# Reading a designed interface on a DUF6952 family protein

Target, a DUF6952 family protein from Hymenobacter (possibly one domain of it): MQIPVITHLVETQSLASLQAAEVALLAGRPPAIDVPGADAAEQLTHVLVAQRWRHYMQAHGTGIAAARRAFAQRIRTWVGEQR

Starting design, a small helical binder: MALSEEERRRLREEVLRAGLEAFRRNPRLFRKIVGLLFGVENPGLVERIIRFAEENGEAVVRGEGEESYSPEQRELYRALKAARRFAADIAAAQ

Backbone model:
């Protein structure tokens, strides 16, 4: 996954547009919005993570940078635990 | 950017292999990944994805049997591939 792609999706697409793209990709249909990715799996990953950042922003009343930092920190914690 | 069909195939194989290794090594981490990606709006979907992965193990990794999947199973398969891609990307960042 590519963080700049996720950032762009969050900046340019509504949550409803991202949710519709998820539904299309799960159904094996092309999404209505442009979703970058090397394959359908990466496209879906980008859309799902963009939705997580938007949910975080809404829940905490914060901007995209805070959501991105919180996401990265959670992943680092989980990777450290798998030792 | 347009990748050749061979380059796309090679990338898919690398992602599936890395995702399989992450799943086999640390199933608790994989469950957390599935929960992160799908769990807010569809908690029941998380358990369905995990069960699908457990029941279809190596066949899912190789893409075997996909043509016999129901529409619901194809959605679970696509969700699982996304979770494995995410797991592989995290592993590569280490």
């Amino acid at each position: 996954m590519q963080i700049p792609v996720i950032t762009h999706l969050v900046e340019t697409q509504s949550l409803a547009s991202l949710q519709a793209a998820e539904v299309a990709l799960l159904a094996g249909r092309p999404p209505a919005i442009d979703v970058p990715g090397a394959d359908a799996a990466e496209q879906l990953t980008h859309v799902l993570v963009a939705q997580r950042w938007r949910h975080y922003m809404q829940a905490h009343g914060t901007g995209i940078a805070a959501a991105r930092r919180a996401f990265a920190q959670r992943i680092r914690t989980w990777v450290g635990e798998q030792r | 950017m347009a990748l050749s069909e061979e380059e796309r195939r090679r990338l898919r194989e690398e992602v599936l292999r890395a995702g399989l290794e992450a799943f086999r090594r640390n199933p608790r981490l994989f469950r957390k990944i599935v929960g992160l990606l799908f769990g807010v709006e569809n908690p029941g979907l998380v358990e369905r994805i995990i069960r699908f992965a457990e029941e279809n193990g190596e066949a899912v990794v190789r893409g075997e049997g996909e043509e016999s999947y129901s529409p619901e199973q194809r959605e679970l398969y696509r969700a699982l591939k996304a979770a494995r891609r995410f797991a592989a990307d995290i592993a590569a960042a280490q």

## The target's surface

The site lies mostly on helices of the target. Leu44, Leu48, Val49, Phe71, Ile75 and Trp78 give it a greasy character, while Glu42 and Glu81 add negative charge and Arg52 adds positive charge. Met1, Gly28, Ala38 and Asp39 contribute from loops. The binder faces all this chiefly with its helices 2 and 4.

Nothing described here has been made or tested in a laboratory: the structures and the effects on binding are all computed. Each mutant is compared with the best design so far, which at first is the starting design.

## Helix 2 and helix 4 against the helical face

Q: On helix 2, the binder's Leu36 packs against the target's Arg52, Phe71 and Trp78. On helix 4, the side chain of Asp89 hydrogen-bonds to the backbone of the target's Met1. What happens with glutamine in place of Leu36 and valine in place of Asp89?

A: Predicted affinity falls sharply, and the starting design remains the best so far. The model no longer settles on a way for the binder to sit, so no new contacts can be read. A likely reason is mismatched polarity, since glutamine is polar where leucine met greasy side chains, and valine cannot make the hydrogen bond of Asp89. The two effects cannot be separated.

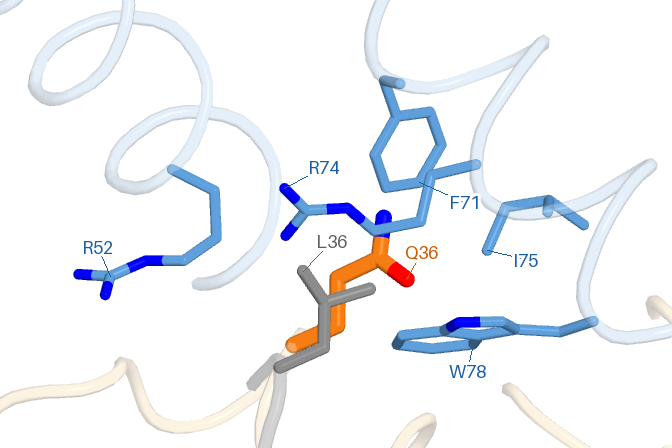
Close-up of glutamine in place of Leu36, laid onto the earlier design's pose, with the old side chain gray, the new one orange and the target's residues, including Phe71 and Trp78, blue. Each close-up shows one of several predicted models, with close polar atoms joined by dashes; the text follows the consensus of the predictions, so the two can differ.

Q: Further along helix 4, Arg85 forms salt bridges with the target's Asp39 and Glu42, while Lys81 only brushes Ala41. How does the mutant with valine in place of Lys81 and tyrosine in place of Arg85 fare?

A: It ranks far worse, and the best design so far is unchanged. Again no dependable placement emerges. Both replacements remove positive charge, and tyrosine cannot form the salt bridges Arg85 made with the two acids, which probably matters here. Valine's share in the loss remains unknown.

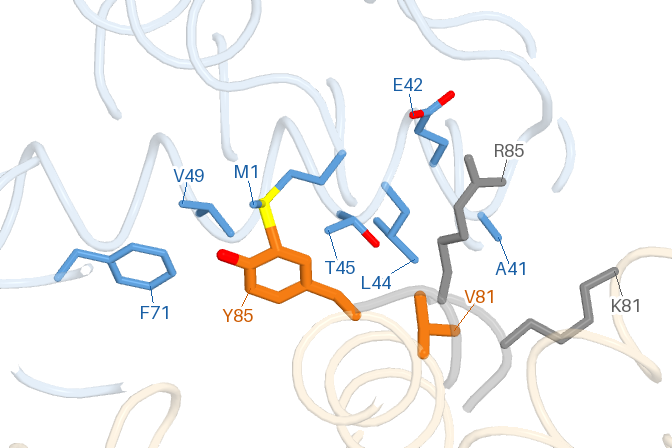
Close-up of tyrosine in place of Arg85 and valine in place of Lys81, with the target's Ala41, Glu42 and Thr45 among the residues drawn.

Q: Consider three positions together. On helix 2, Leu29 packs on the target's Trp78 and Gln82, and Lys32 packs on Trp78 and forms a salt bridge with Glu81. On helix 4, Phe86 reaches Met1, Thr45, Val49, Phe71 and Ile75. What if proline replaces Leu29, isoleucine replaces Lys32 and arginine replaces Phe86?

A: The modelled interaction becomes much weaker, so none of the three is kept. The predicted binding arrangement is lost. Proline tends to disrupt a helix, isoleucine has no charge to offer Glu81, and arginine brings charge to a largely greasy pocket. Any of these could plausibly contribute, and the mutant does not say which dominates.

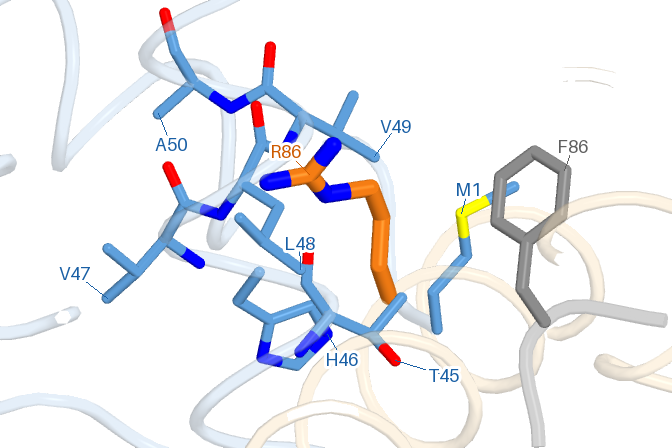
Close-up of arginine in place of Phe86, laid onto the earlier design's pose, with the target's Met1, Thr45 and Val49 among the residues drawn.

Q: Glu75, on helix 4, packs on the target's Leu26. What follows from phenylalanine in place of Leu29, phenylalanine in place of Glu75 and tyrosine in place of Arg85?

A: The modelled interface deteriorates badly, and the starting design still leads. The model offers no reliable pose from which to read what the new aromatic rings touch. Losing the charge of Arg85 opposite Asp39 and Glu42 is a reasonable suspect, but the two phenylalanines arrive at the same time and may share the blame.

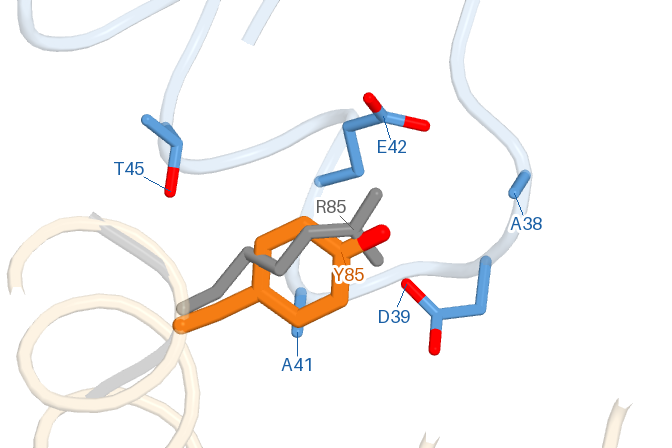
Close-up of tyrosine in place of Arg85, with the target's Asp39, Ala41 and Glu42 among the residues drawn.

Q: Glu41, on helix 2, hydrogen-bonds to the target's Gln19 and His55 and packs on His55. What does the mutant with aspartate in place of Glu41 and lysine in place of Phe86 do?

A: It ranks much lower than the best design so far, which stands. The binder's position on the target becomes uncertain. Aspartate keeps the negative charge of Glu41 on a shorter side chain, whereas lysine puts a charge where Phe86 met mostly greasy residues. The second change looks the more disruptive, though that is an inference from polarity alone.

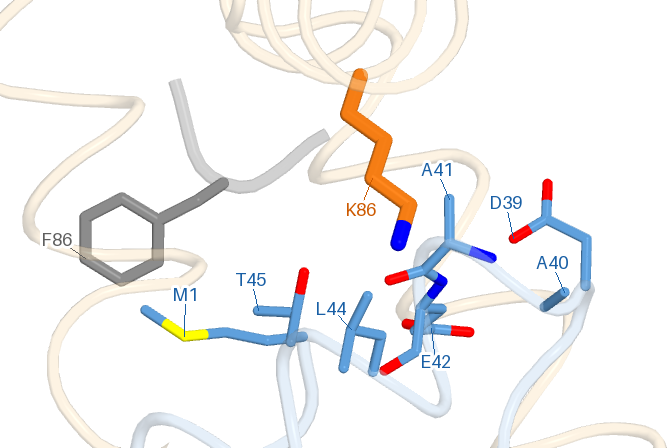
Close-up of lysine in place of Phe86, laid onto the earlier design's pose, with the target's Met1, Leu44 and Thr45 among the residues drawn.

Q: Ala82, on helix 4, packs on the target's Leu44, and its backbone hydrogen-bonds to Thr45. Asp89 holds the backbone of Met1 but also sits near Glu42, a like charge. Does leucine in place of Ala82 with phenylalanine in place of Asp89 help?

A: No, predicted affinity drops by a large margin, and both residues stay as they were. The computed complex loses its defined arrangement. Both new side chains are bulkier, so crowding is possible, and phenylalanine also lacks the polar group that served Met1. Relief from the like charge of Glu42 evidently does not rescue the pair.

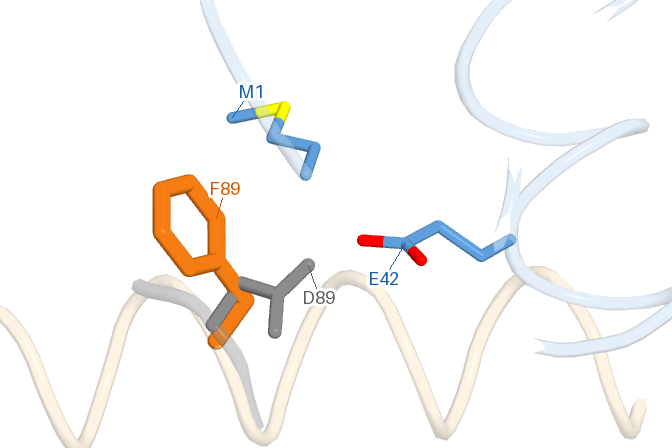
Close-up of phenylalanine in place of Asp89, laid onto the earlier design's pose, with the target's Met1 and Glu42.

Q: Arg78, on helix 4, packs on the target's Leu26 and Gly28, and its side chain hydrogen-bonds to the backbone of Leu26. What is the effect of isoleucine in place of Leu36 and aspartate in place of Arg78?

A: The mutant falls far behind, and the best design so far does not change. No trustworthy binding pose remains. Isoleucine is as greasy as leucine, so the more obvious chemical change is at position 78, where a short, negatively charged side chain is a poor partner for Leu26. Even so, the pairing leaves the effect of isoleucine unresolved.

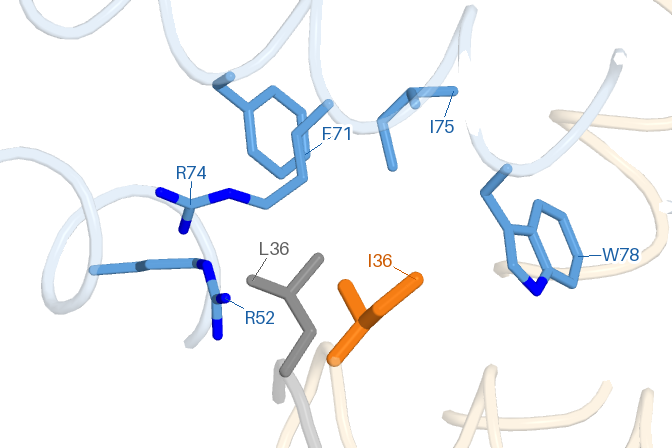
Close-up of isoleucine in place of Leu36, with the target's Arg52, Phe71 and Trp78 among the residues drawn.

## Helix 1, and the contacts with Leu26 and Leu48

Q: Leu11, on helix 1, has no steady contact with the target, and Ala79, on helix 4, lies only at the margin of Leu26 and Leu44. What do isoleucine in place of Leu11 and glycine in place of Ala79 change?

A: Almost nothing: the mutant ranks about level with the best design so far, which is retained. Isoleucine still makes no steady contact, and glycine keeps the same marginal touch. With so little altered at the interface, a flat result is unsurprising.

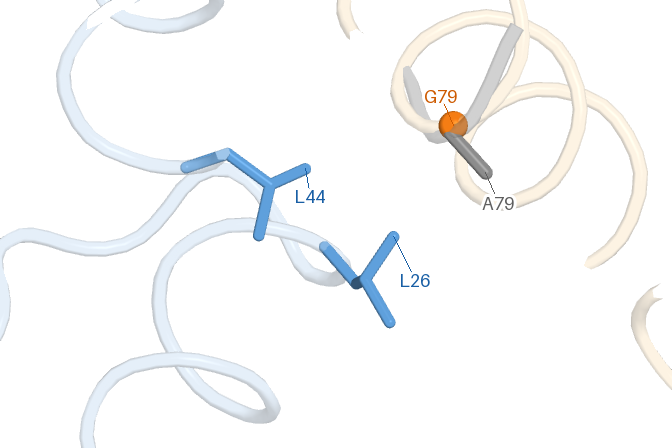
Close-up of glycine in place of Ala79, with the target's Leu26 and Leu44.

Q: Leu37, on helix 2, packs on the target's Leu48. What happens with tryptophan in place of Leu37 and valine in place of Glu75, the residue that packs on Leu26?

A: The modelled interaction weakens greatly, and neither replacement is carried forward. The prediction gives no firm location for the binder. Tryptophan is much larger than leucine and may not fit beside Leu48, but valine changes the contact with Leu26 in the same mutant, so size is only a candidate explanation.

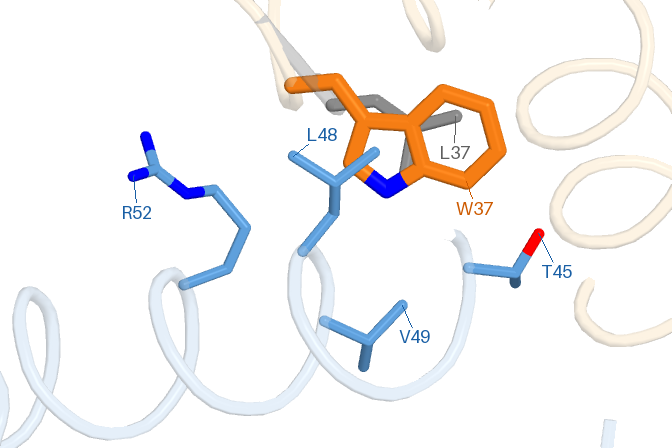
Close-up of tryptophan in place of Leu37, laid onto the earlier design's pose, with the target's Thr45, Leu48, Val49 and Arg52.

Q: Phe38 sits beside Leu37 in the sequence and also packs on Leu48. How does a mutant fare with isoleucine in place of Leu37, isoleucine in place of Phe38 and tyrosine in place of Arg78?

A: It ranks far worse, leaving the starting design in front. The pose is again undefined. Isoleucine keeps both helix 2 positions greasy, so loss of greasy character cannot be the whole story. The old contacts do not show which of the three replacements does the damage.

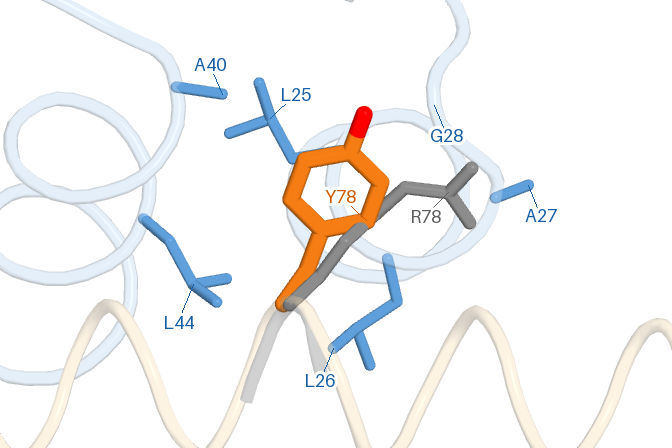
Close-up of tyrosine in place of Arg78, with the target's Leu26, Ala27 and Gly28 among the residues drawn.

## Around Trp78 and Glu81

Q: Arg12, on helix 1, makes no steady contact with the target, while Lys32 packs on Trp78 and pairs with Glu81. What do glutamate in place of Arg12 and arginine in place of Lys32 bring?

A: Predicted affinity rises, and this mutant becomes the best design so far, so both replacements are carried forward. Arg32 keeps the packing on Trp78 and the salt bridge with Glu81. Glu12 lies close to Asp39, a like charge that should not help by itself. The contacts therefore do not explain the gain, and neither replacement can claim it alone.

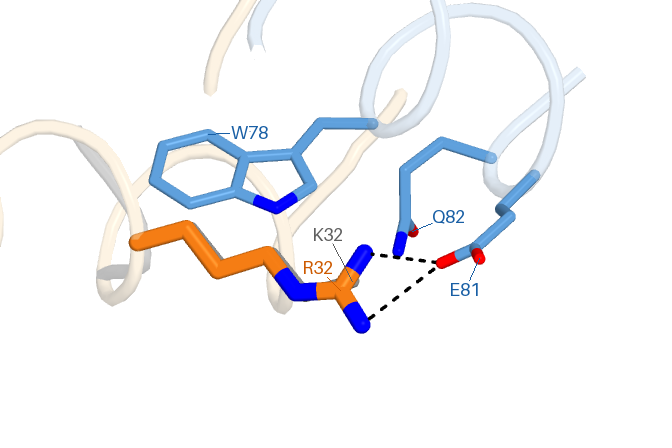
Close-up of arginine in place of Lys32, with the target's Trp78, Glu81 and Gln82.

Q: From this new best design, what follows from asparagine in place of Arg32 and isoleucine in place of Glu41, which hydrogen-bonds to Gln19 and His55?

A: The modelled interface gets much worse, and the design with Glu12 and Arg32 remains the best so far. The model cannot place the mutant with any assurance. Both replacements discard charge: asparagine cannot form the salt bridge with Glu81, and isoleucine cannot hydrogen-bond through its side chain. That probably contributes, in proportions unknown.

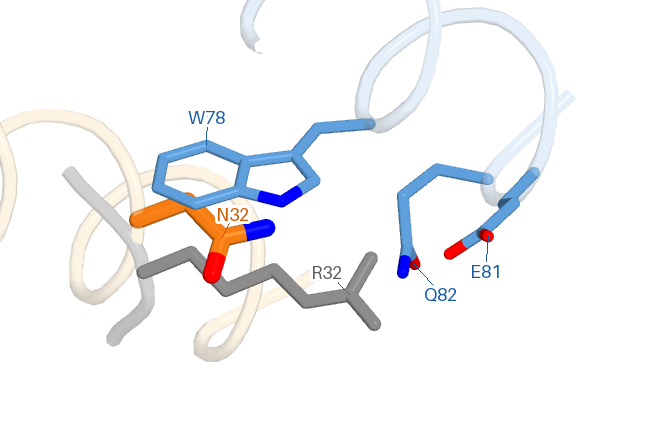
Close-up of asparagine in place of Arg32, laid onto the earlier design's pose, with the target's Trp78, Glu81 and Gln82.

Q: Asn26, in a loop, packs on the target's Gln82, and nearby Leu29 packs on Trp78. Do phenylalanine in place of Asn26 and isoleucine in place of Leu29 improve matters?

A: The mutant ranks plainly worse, though it does not collapse, and the best design so far holds its place. Phe26 still packs on Gln82, and Ile29 touches Val79 and Gln82 as well as Trp78. The contacts look fuller, not poorer, so they do not account for the decline.

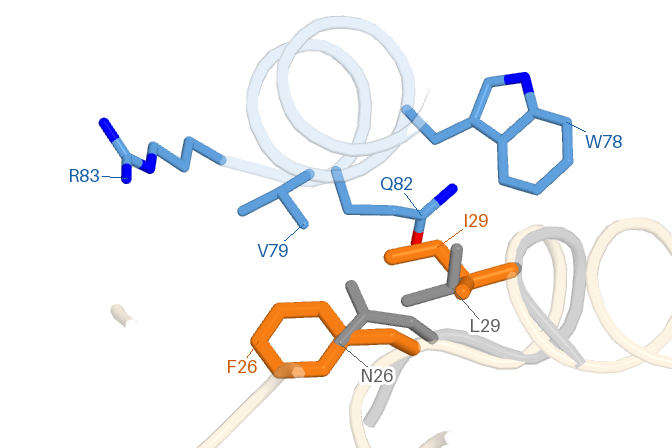
Close-up of isoleucine in place of Leu29 and phenylalanine in place of Asn26, with the target's Trp78, Val79, Gln82 and Arg83.

Q: What becomes of the complex with histidine in place of Arg32, isoleucine in place of Phe38 and proline in place of Arg78?

A: Predicted affinity falls steeply, and all three original residues stay. No clear binding arrangement survives. Proline within helix 4 is the plainest concern, because it tends to break helices. Replacing Arg32 may also weaken the pairing with Glu81, and the part played by isoleucine at position 38 cannot be singled out.

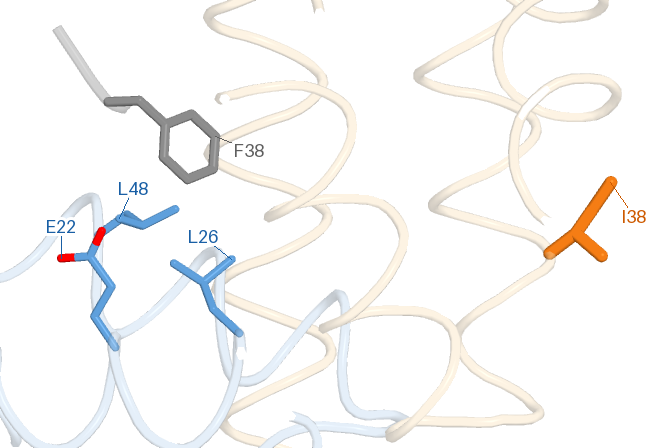
Close-up of isoleucine in place of Phe38, laid onto the earlier design's pose, with the target's Glu22, Leu26 and Leu48.

Q: Three contacts are trimmed at once, with aspartate in place of Glu41, methionine in place of Arg78 and glycine in place of Ala82. How much does that cost?

A: Very little, since the mutant ranks about the same, and the best design so far is kept. Asp41 only grazes Gln51 and His55. Met78 still packs on Leu26 but loses the hydrogen bond to its backbone, and Gly82 keeps its own backbone hydrogen bond to Thr45 without the packing on Leu44. The surviving contacts may be enough to hold the pose.

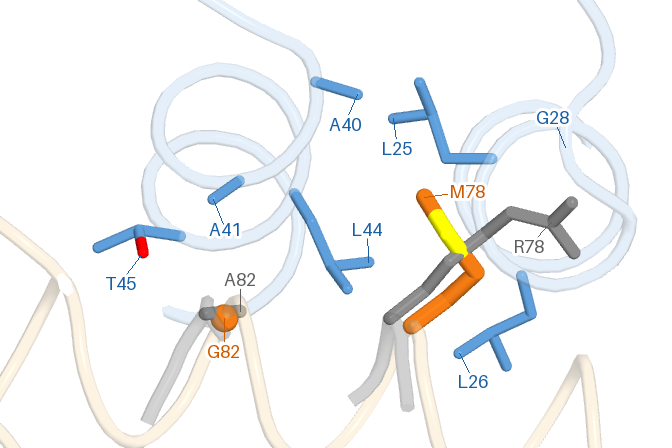
Close-up of methionine in place of Arg78 and glycine in place of Ala82, with the target's Leu26, Leu44 and Thr45 among the residues drawn.

## Helix 4 near Met1, and the contact with Trp78

Q: Glu75 packs on Leu26, Arg84 has no steady contact, and Phe86 spans Met1, Thr45, Val49, Phe71 and Ile75. What do alanine in place of Glu75, leucine in place of Arg84 and leucine in place of Phe86 do together?

A: The mutant ranks far better and becomes the best design so far, with all three replacements carried forward. Yet Ala75 scarcely meets Leu26, Leu84 makes no steady contact, and Leu86 packs only on Met1. Elsewhere, Glu12 and Arg85 now pack on Asp39 and Lys81 on Ala41, while Leu36 loses Arg52 and Asp89 loses its packing on Met1. These mixed changes do not explain so large a gain, and no single replacement earns the credit.

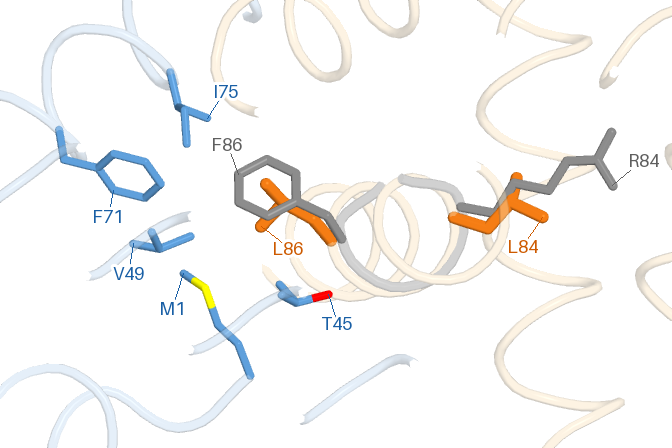
Close-up of leucine in place of Phe86 and leucine in place of Arg84, with the target's Met1, Thr45, Val49, Phe71 and Ile75.

Q: Now take tyrosine in place of Arg32, aspartate in place of Glu66 and lysine in place of Tyr77. The last two positions have no steady contact with the target. What is the result?

A: The modelled interaction becomes far weaker, and the best design so far stands. Tyr32 still packs on Trp78 but loses the salt bridge with Glu81, a likely part of the cost because tyrosine carries no positive charge. Glu41 gains a salt bridge with Arg52 and Ala75 packs on Leu26, but Glu12 loses Asp39 and Lys81 loses Ala41.

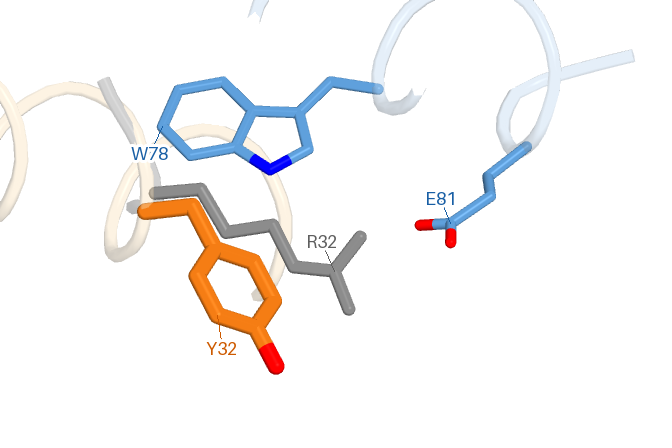
Close-up of tyrosine in place of Arg32, with the target's Trp78 and Glu81.

Q: Leu29 packs on Trp78 and Gln82, Phe38 packs on Leu48, and Arg28 has no steady contact. What if lysine replaces Arg28, glutamine replaces Leu29 and serine replaces Phe38?

A: The mutant drops far down the ranking, and nothing is carried forward. Gln29 keeps its packing on Trp78 and adds a side-chain hydrogen bond to that residue's backbone, but Ser38 loses Leu48 and merely skims Arg52. New contacts from Ile33, Leu86 and Gln94 do not compensate. Replacing two greasy side chains with polar ones is a plausible cause.

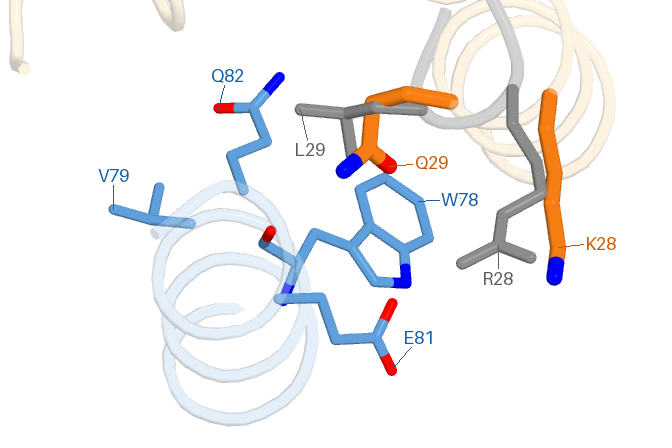
Close-up of glutamine in place of Leu29 and lysine in place of Arg28, with the target's Trp78, Val79, Glu81 and Gln82.

Q: What if phenylalanine returns in place of Leu86, alongside alanine in place of Glu21, which has no steady contact, and tyrosine in place of Arg32?

A: The modelled interface deteriorates severely, and the best design so far keeps its place. Phe86 regains Thr45 and Phe71 beside Met1, so broader contact does not bring a better rank. Tyr32 again packs on Trp78 without the salt bridge to Glu81, a probable cost, but the share due to Phe86 stays open.

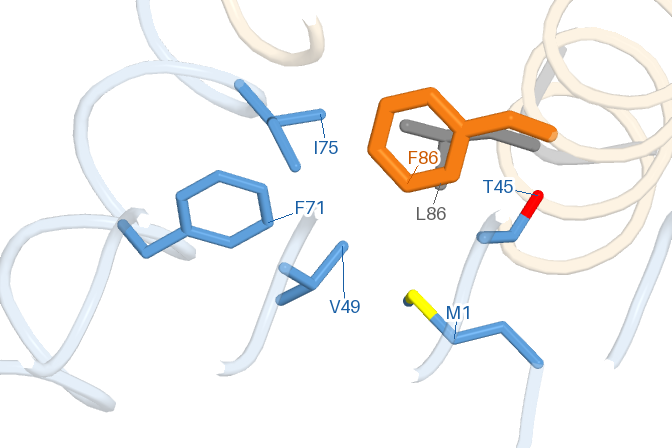
Close-up of phenylalanine in place of Leu86, with the target's Met1, Thr45, Val49, Phe71 and Ile75.

## The complete interface

The overall best is the mutant that brought in Ala75, Leu84 and Leu86, built on the earlier Glu12 and Arg32. It ranks far better than the starting design in the predictions.

Final design: MALSEEERRRLEEEVLRAGLEAFRRNPRLFRRIVGLLFGVENPGLVERIIRFAEENGEAVVRGEGEESYSPEQRALYRALKAALRLAADIAAAQ

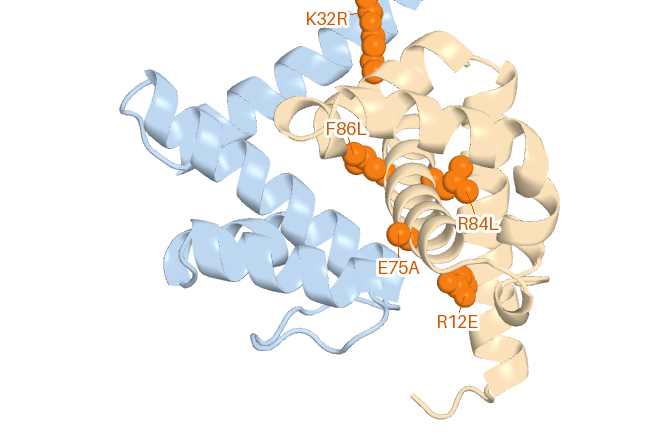
The whole final complex, with the target in pale blue, the binder in pale orange and the side chains that differ from the start as orange spheres.

## What this target wants from a binder

The predictions favor a greasy stripe on helix 2. Leu29 and Leu36 serve Trp78, while Leu37 and Phe38 serve Leu48. No replacement tried at these four positions ranks better, including isoleucine at each of them, although every one came with other changes.

They also favor positive charge opposite the target's acids. Position 32 suits arginine, which packs on Trp78 and pairs with Glu81; isoleucine, asparagine, histidine and tyrosine all appear in mutants that rank far worse. Arg85 faces Asp39 and Glu42, and both mutants with tyrosine there fail badly in the predictions. Asp89, which holds the backbone of Met1, is likewise best left alone on present evidence.

Position 86 seems to want a greasy side chain of modest size. Leucine belongs to the best design, whereas arginine and lysine appear only in mutants that do much worse. Phenylalanine touches more of the target, but whether it is truly inferior remains unsettled.

Some positions are more forgiving. Methionine at 78 and glycine at 82 are tolerated together, as is aspartate at 41 in the same mutant, while proline or aspartate at 78 comes with steep losses. The things to avoid, then, are proline within the contacting helices, charge in the pocket around position 86, and the loss of positive charge facing Glu81, Asp39 and Glu42. Contact alone is an unreliable guide here: the largest predicted gain comes with less contact at position 86, not more.